Single changes to a nanobody against NTF2-related export protein

Target, NTF2-related export protein: MADPAATATPFLERYFTTFDFGSRATLEGFYTSSSRLTFEDTTCTGASEIVPFLFEAPKQLEHKRAKTVVDEIGSGGNLSVLVTGLLEFGKRGTTSKFATSLVLGRKEGGTDGEERWVILSQIISISFDGSEEVDMDD
Starting nanobody, numbered straight along the chain: QVQLVESGGALVQPGGSLRLSCAASGFTDPPIMERWYRQAPGKEREWVAGMWSGGSAASYEDSVKGRFTISRDDARNTVYLQMNSLKPEDTAVYYCNVLSGGRYWGQGTQVTVSS

A model of the two together, with the target as the first chain:
């Protein structure tokens, strides 16, 4: 694969546009029955659990993506993706930093040789100013 | 000033039920997610259940699915964990956790399942 980042970019644009501004019910097409999503330790398996979970995430949430790093994984053509930036919540200006790690795999049966991607694994973490490493024992 | 206060932990027999409560106050940012964690002696803390603030769908760690239910009373700013069919393996200190402009933890409440 000559440029993994360029390959992943259209997929990531569709994913985040759908999440932030589109119908989250249509996110089902981005996952499989065996996909896993973990948000801050909360874990969902399969599109049937993942999509309802994401559907109920705050509605006025927007990803302001700052950096994307993409690399190939092994010989199977999977991509490892890291996206970082800011999450904005509503018009009150509440923000946090986010990191989303994705493993993308190819979906069998694309039209006329067109490659299709799905999310096999996704980990989402958020960070807050000044409280990121609060010790539980305190 | 943010406070999370858990209550409801007790000693119960296997097969018993408990309801844990987590009363929340002092948040200046809207909460994002409410969660329950637990920590058994000598083990790392593990996630048990979670739900988005304002949502009704919940997610659970595999070993508690069908036995535990997370719920929320928004009028009281309280999160609950209903635990049914308790097993000795559920013995742990249970912690409430809220994401809201930060990660906030309660002090924990002890659940002991023993005959």
The structures here are computed, and so are the changes in binding: they are what a model predicts, not what anyone has observed.

1. Does the L99->F variant represent an improvement in binding to the target? No, a regression, and a large one by prediction. L99 sits in CDR3, where its greasy side chain rests against F39 on a strand of the target. With phenylalanine there, the model no longer settles on a dependable placement for the binder, so no new contacts can be read. Both side chains are hydrophobic, so lost greasiness is not the problem; the larger, rigid ring may simply suit the space less well. The starting design stays the current lead.

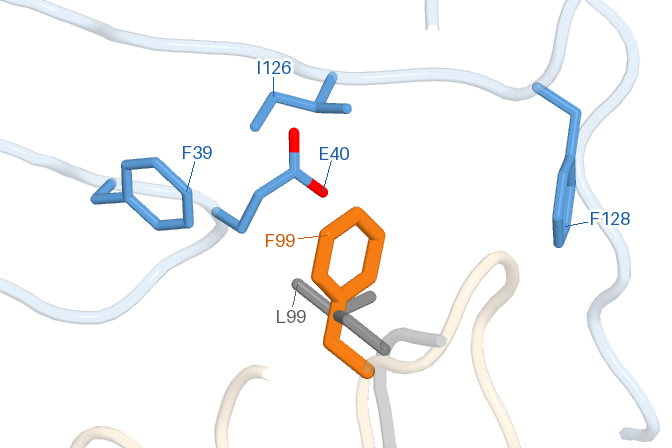
Close-up of L99->F, with the old side chain in gray, the new one in orange and the target's F39, E40, I126 and F128 in blue. Dashes in these pictures mark polar contacts in a single prediction; only those that persist from model to model count as bonds in the text.

2. Weaker or stronger: the binder with A57->L? Stronger, the model predicts. A57 is in CDR2, where its backbone hydrogen-bonds to the target's E56 while its small side chain adds little. L57 keeps that backbone bond and also lies against P52, on the same target helix. Two framework contacts, from Y95 and W105 to the target's M136, disappear, yet the prediction still favors the change. A likely reason is that leucine offers more hydrophobic surface to the proline. A57->L is carried forward into the current lead.

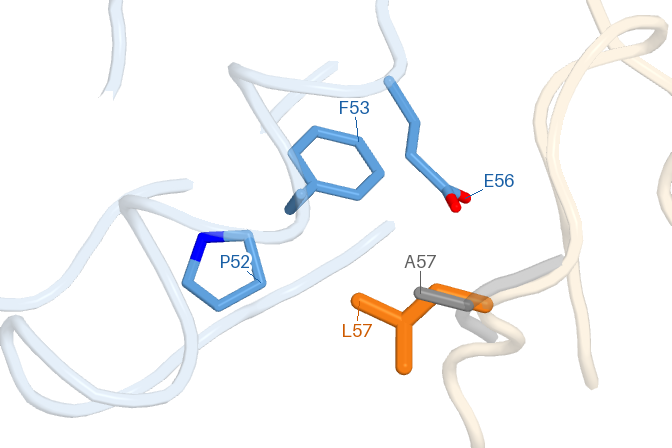
Close-up of A57->L, showing the target's P52, F53 and E56.

3. Would the W52->S variant hurt the binder's grip on the target? Yes, it is predicted to weaken binding. W52, in CDR2, is a broad anchor: it covers the target's F39, F53, E56, A57 and P58, and its side chain hydrogen-bonds to the backbone of F53. S52 keeps only F53 and adds a hydrogen bond to E56. The binder shifts, and its S53 and G54 pick up bonds to E56, but L57 trades P52 for C44, while Y37 and W47 lose contacts with D41 and T42. The small polar side chain probably cannot replace the tryptophan's large aromatic surface. The current lead keeps W52.

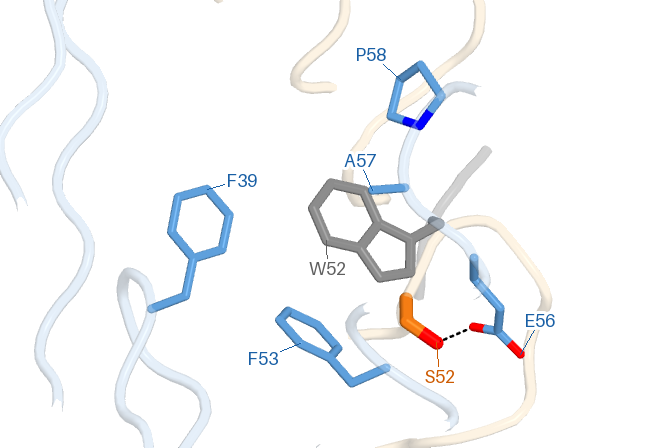
Close-up of W52->S, showing the target's F39, F53, E56, A57 and P58.

4. If we introduced P30->L, should we expect the binder to improve? No, expect no meaningful change. P30 is in CDR1 and has no lasting contact with the target in the modelled complex. L30 has none either, and the rest of the interface stays as it was. A greasy side chain can probably help only where it has something to rest against. The change is not adopted, and the current lead stands.

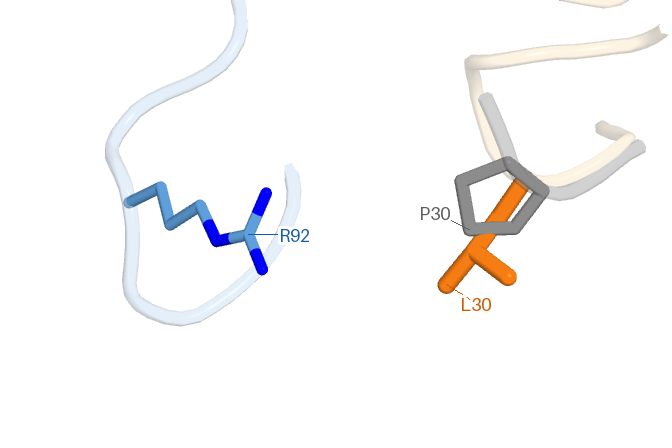
Close-up of P30->L, showing the target's R92.

5. Does the L57->E variant represent an improvement in binding to the target? No, a regression is predicted. This revisits the CDR2 position where the current lead has leucine, lying against the target's P52 with its backbone bonded to E56. E57 loses both of those contacts and instead sits against E56. That places one acidic side chain beside another, and their like charges probably repel, while the hydrophobic contact with the proline is gone. L57 stays in the current lead.

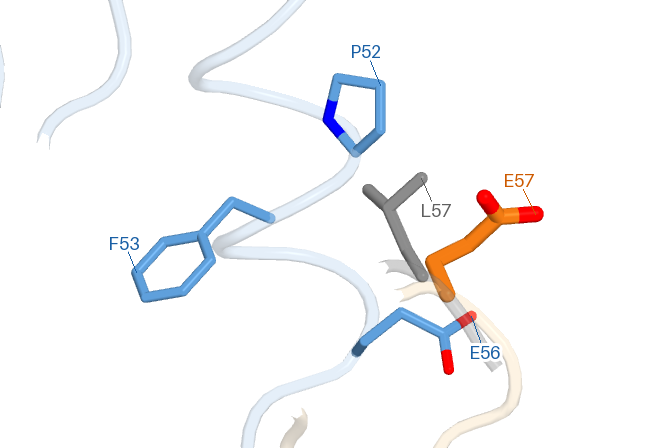
Close-up of L57->E, showing the target's P52, F53 and E56.

6. Weaker or stronger: the binder with G55->S? Neither; the prediction is about level. G55, in CDR2, only grazes the target's E56. S55 makes a fuller contact with E56 and hydrogen-bonds to it. In the same model, however, the neighboring S56 loses both its backbone and side-chain bonds to E56, and L57 loses its backbone bond. The new polar contact seems to replace existing ones rather than add to them, which would fit the flat result. The current lead keeps G55.

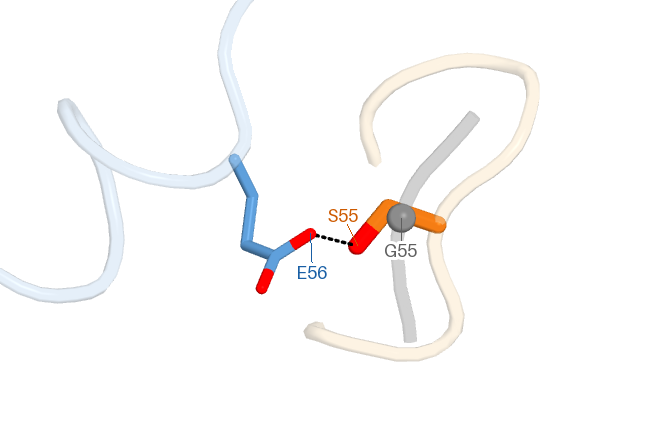
Close-up of G55->S, showing the target's E56.

7. Would the R35->E variant hurt the binder's grip on the target? Yes, it is predicted to weaken binding severely. R35 belongs to CDR1 and, in the current lead, lightly touches the target's E40 and T42. With glutamate there, the model offers no placement that can be trusted, so the new contacts stay unknown. The change swaps a positive charge for a negative one in a neighborhood that already holds the target's E40 and D41, so repulsion is a plausible cause. R35 remains.

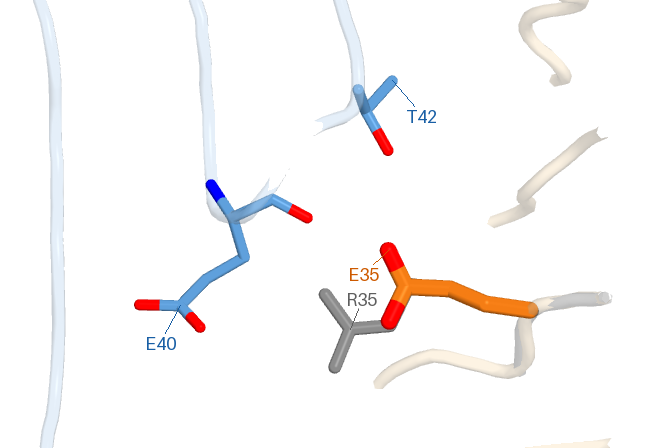
Close-up of R35->E, with the variant laid onto the earlier design's pose and the target's E40 and T42 shown.

8. If we introduced S59->G, should we expect the binder to improve? No, expect a decline. S59 lies toward the end of CDR2 and makes only light contact with the target's T42, C44 and F53. Glycine has no side chain to reach them, and G59 holds no lasting contact at all. No other contact is seen to change, so the loss of these small touches is the likeliest explanation, though a modest one. The current lead keeps S59.

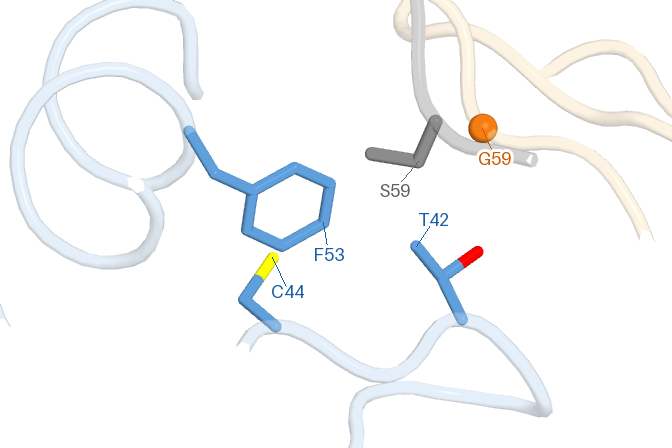
Close-up of S59->G, showing the target's T42, C44 and F53.

9. Does the R103->N variant represent an improvement in binding to the target? Yes, a predicted improvement. R103, in CDR3, looks well employed: it forms salt bridges with the target's E40 and E132 and hydrogen-bonds to the backbone of I126. N103 gives all that up for a slight touch on S127. The binder shifts, though, and D29 in CDR1 now rests on G90 and hydrogen-bonds to the backbones of K91 and R92, while W47 loses T42. Contacts at position 103 alone do not explain the gain; the new bonds at D29 may. R103->N joins A57->L in the current lead.

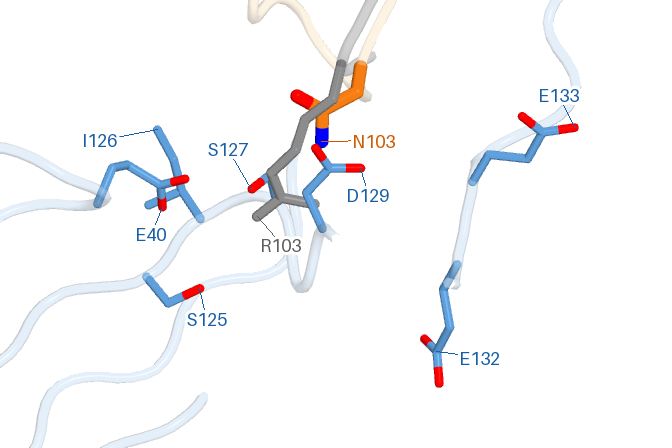
Close-up of R103->N, showing the target's E40, S125, I126, S127, D129, E132 and E133.

10. Weaker or stronger: the binder with L99->Y? Weaker, and by a wide margin in the prediction. In the current lead, L99 of CDR3 lies against the target's I126. Y99 keeps that contact and even adds a hydrogen bond to S96. Yet the binder shifts, and R35 loses its salt bridge with D41. The larger aromatic side chain may be hard to fit without disturbing the surroundings, at a cost that one added hydrogen bond does not cover. L99 stays.

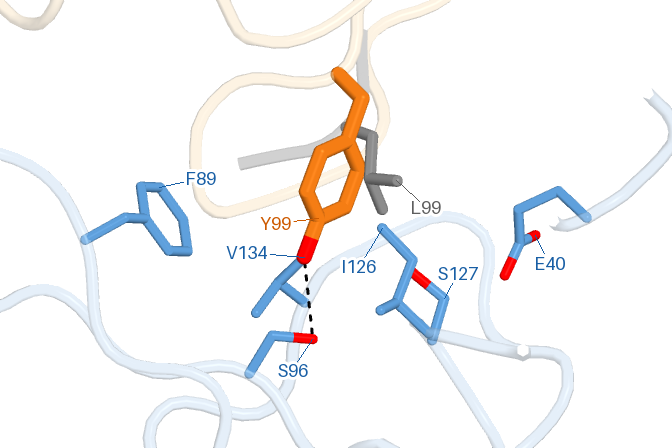
Close-up of L99->Y, showing the target's E40, F89, S96, I126, S127 and V134.

11. Would the N97->R variant hurt the binder's grip on the target? Yes, it is predicted to weaken binding. N97, at the start of CDR3, has no lasting contact with the target. R97 gains a salt bridge with E40, and D29 additionally comes to rest on F89. On paper these are additions, with no contact seen to be lost, so the contacts do not explain the decline. A new salt bridge in a model is evidently no promise of a better prediction. The current lead keeps N97.

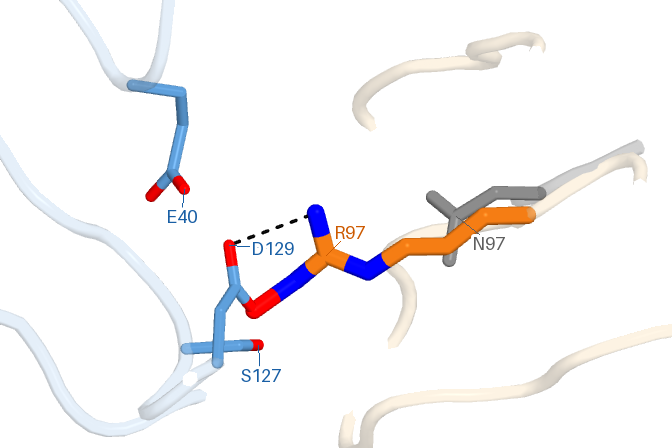
Close-up of N97->R, showing the target's E40, S127 and D129.

12. If we introduced G101->D, should we expect the binder to improve? Yes, improvement is expected. G101 is in CDR3, and its backbone hydrogen-bonds to the target's S96. D101 gives up that bond and lies against T94 instead. The backbone of neighboring S100 takes up a bond to S96, and L57 in CDR2 now also touches F53. One possible reason is that the added side chain gives contact where glycine had none, while the link to S96 survives through S100. The current lead now carries A57->L, R103->N and G101->D.

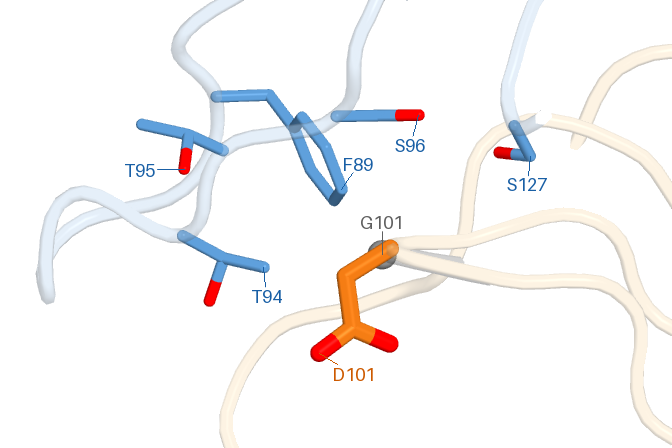
Close-up of G101->D, showing the target's F89, T94, T95, S96 and S127.

13. Does the L99->A variant represent an improvement in binding to the target? No, a large regression is predicted. In the current lead, L99 touches the target's F39, E40 and I126. A99 loses all three and meets only F128. I32 also gains F128, and S59 gains a hydrogen bond to T42, but D29 loses its contacts with T94 and M33 loses F53. Alanine is hydrophobic too, but probably too small to fill the space that leucine occupies. L99 stays.

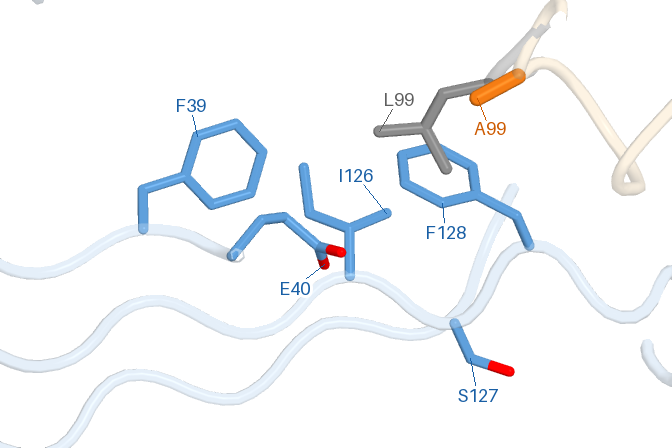
Close-up of L99->A, showing the target's F39, E40, I126, S127 and F128.

14. Weaker or stronger: the binder with D29->F? Weaker, the model predicts. D29, in CDR1, rests on the target's G90, R92 and T94 and hydrogen-bonds to the backbones of K91, R92 and T94, as well as to T94's side chain. F29 keeps only its contact with T94. The binder shifts; P30 and I32 gain contacts with R92, and I32 reaches F128, but R35 loses its salt bridges with E40 and D41. Phenylalanine's side chain cannot form the hydrogen bonds that aspartate makes here, a probable source of the loss. D29 stays.

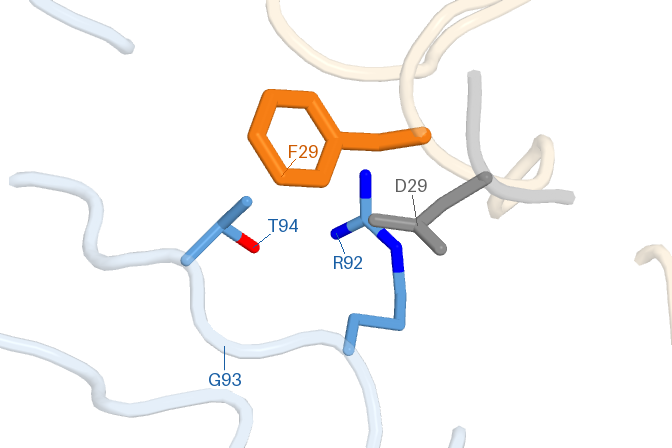
Close-up of D29->F, with the old binder laid onto the new pose and the target's R92, G93 and T94 shown.

15. Would the S56->T variant hurt the binder's grip on the target? No, binding should hold steady. S56, in CDR2, hydrogen-bonds to the target's E56 through both its backbone and its side chain. T56 makes the same two bonds. Threonine keeps serine's hydroxyl and adds only a methyl group, which finds no new partner here, so a level prediction makes sense. The current lead is left with S56.

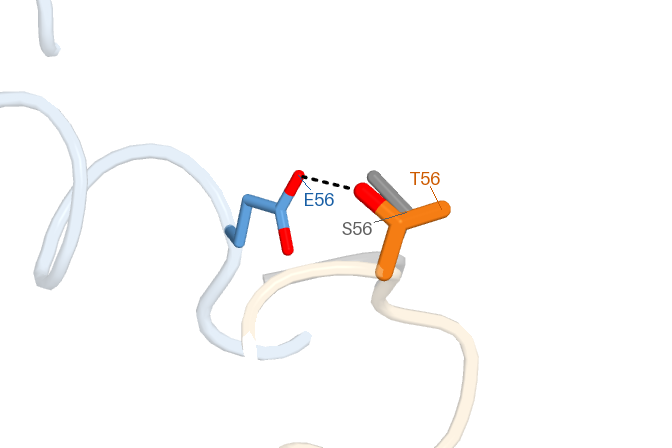
Close-up of S56->T, showing the target's E56.

The best design overall is therefore the start plus A57->L, R103->N and G101->D, and it is predicted to bind far better than the start.
Final nanobody: QVQLVESGGALVQPGGSLRLSCAASGFTDPPIMERWYRQAPGKEREWVAGMWSGGSLASYEDSVKGRFTISRDDARNTVYLQMNSLKPEDTAVYYCNVLSDGNYWGQGTQVTVSS

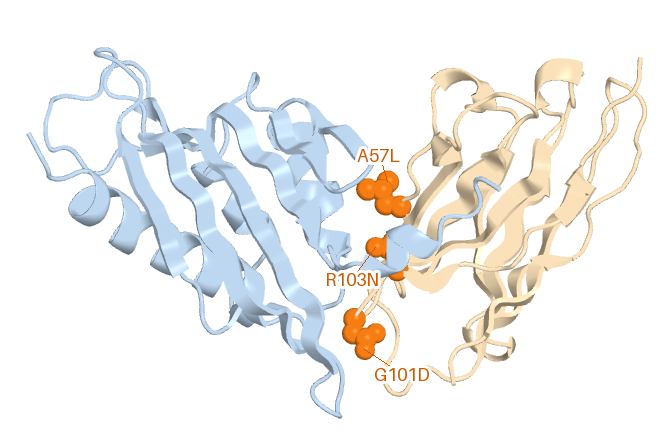
The whole final complex, with the target in pale blue, the binder in pale orange and the side chains that differ from the start as orange spheres.

What does this target want from a binder? The predictions favor a hydrophobic core with polar contacts around it. At position 99 they favor leucine: alanine, phenylalanine and tyrosine all fall far behind, which suggests a space that is particular about size and shape. W52 should stay large and aromatic to cover F39, F53 and P58. Position 57 suits a hydrophobic side chain near P52 and F53, while glutamate there is disfavored.

Charge matters by location. R35 faces E40 and D41, so a positive side chain fits and an acidic one is best avoided. D29 earns its place through hydrogen bonds around K91, R92 and T94, which a greasy ring gives up. Still, more positive charge is not always better: arginine at 97 is predicted to hurt, and replacing the arginine at 103 with asparagine to help, despite the salt bridges involved. Aspartate at 101 is favored over glycine, though the reason is less certain.

S59 is worth keeping over glycine. Positions 30, 55 and 56 tolerated the one change tried at each, so they look like poor places to seek large gains with similar swaps.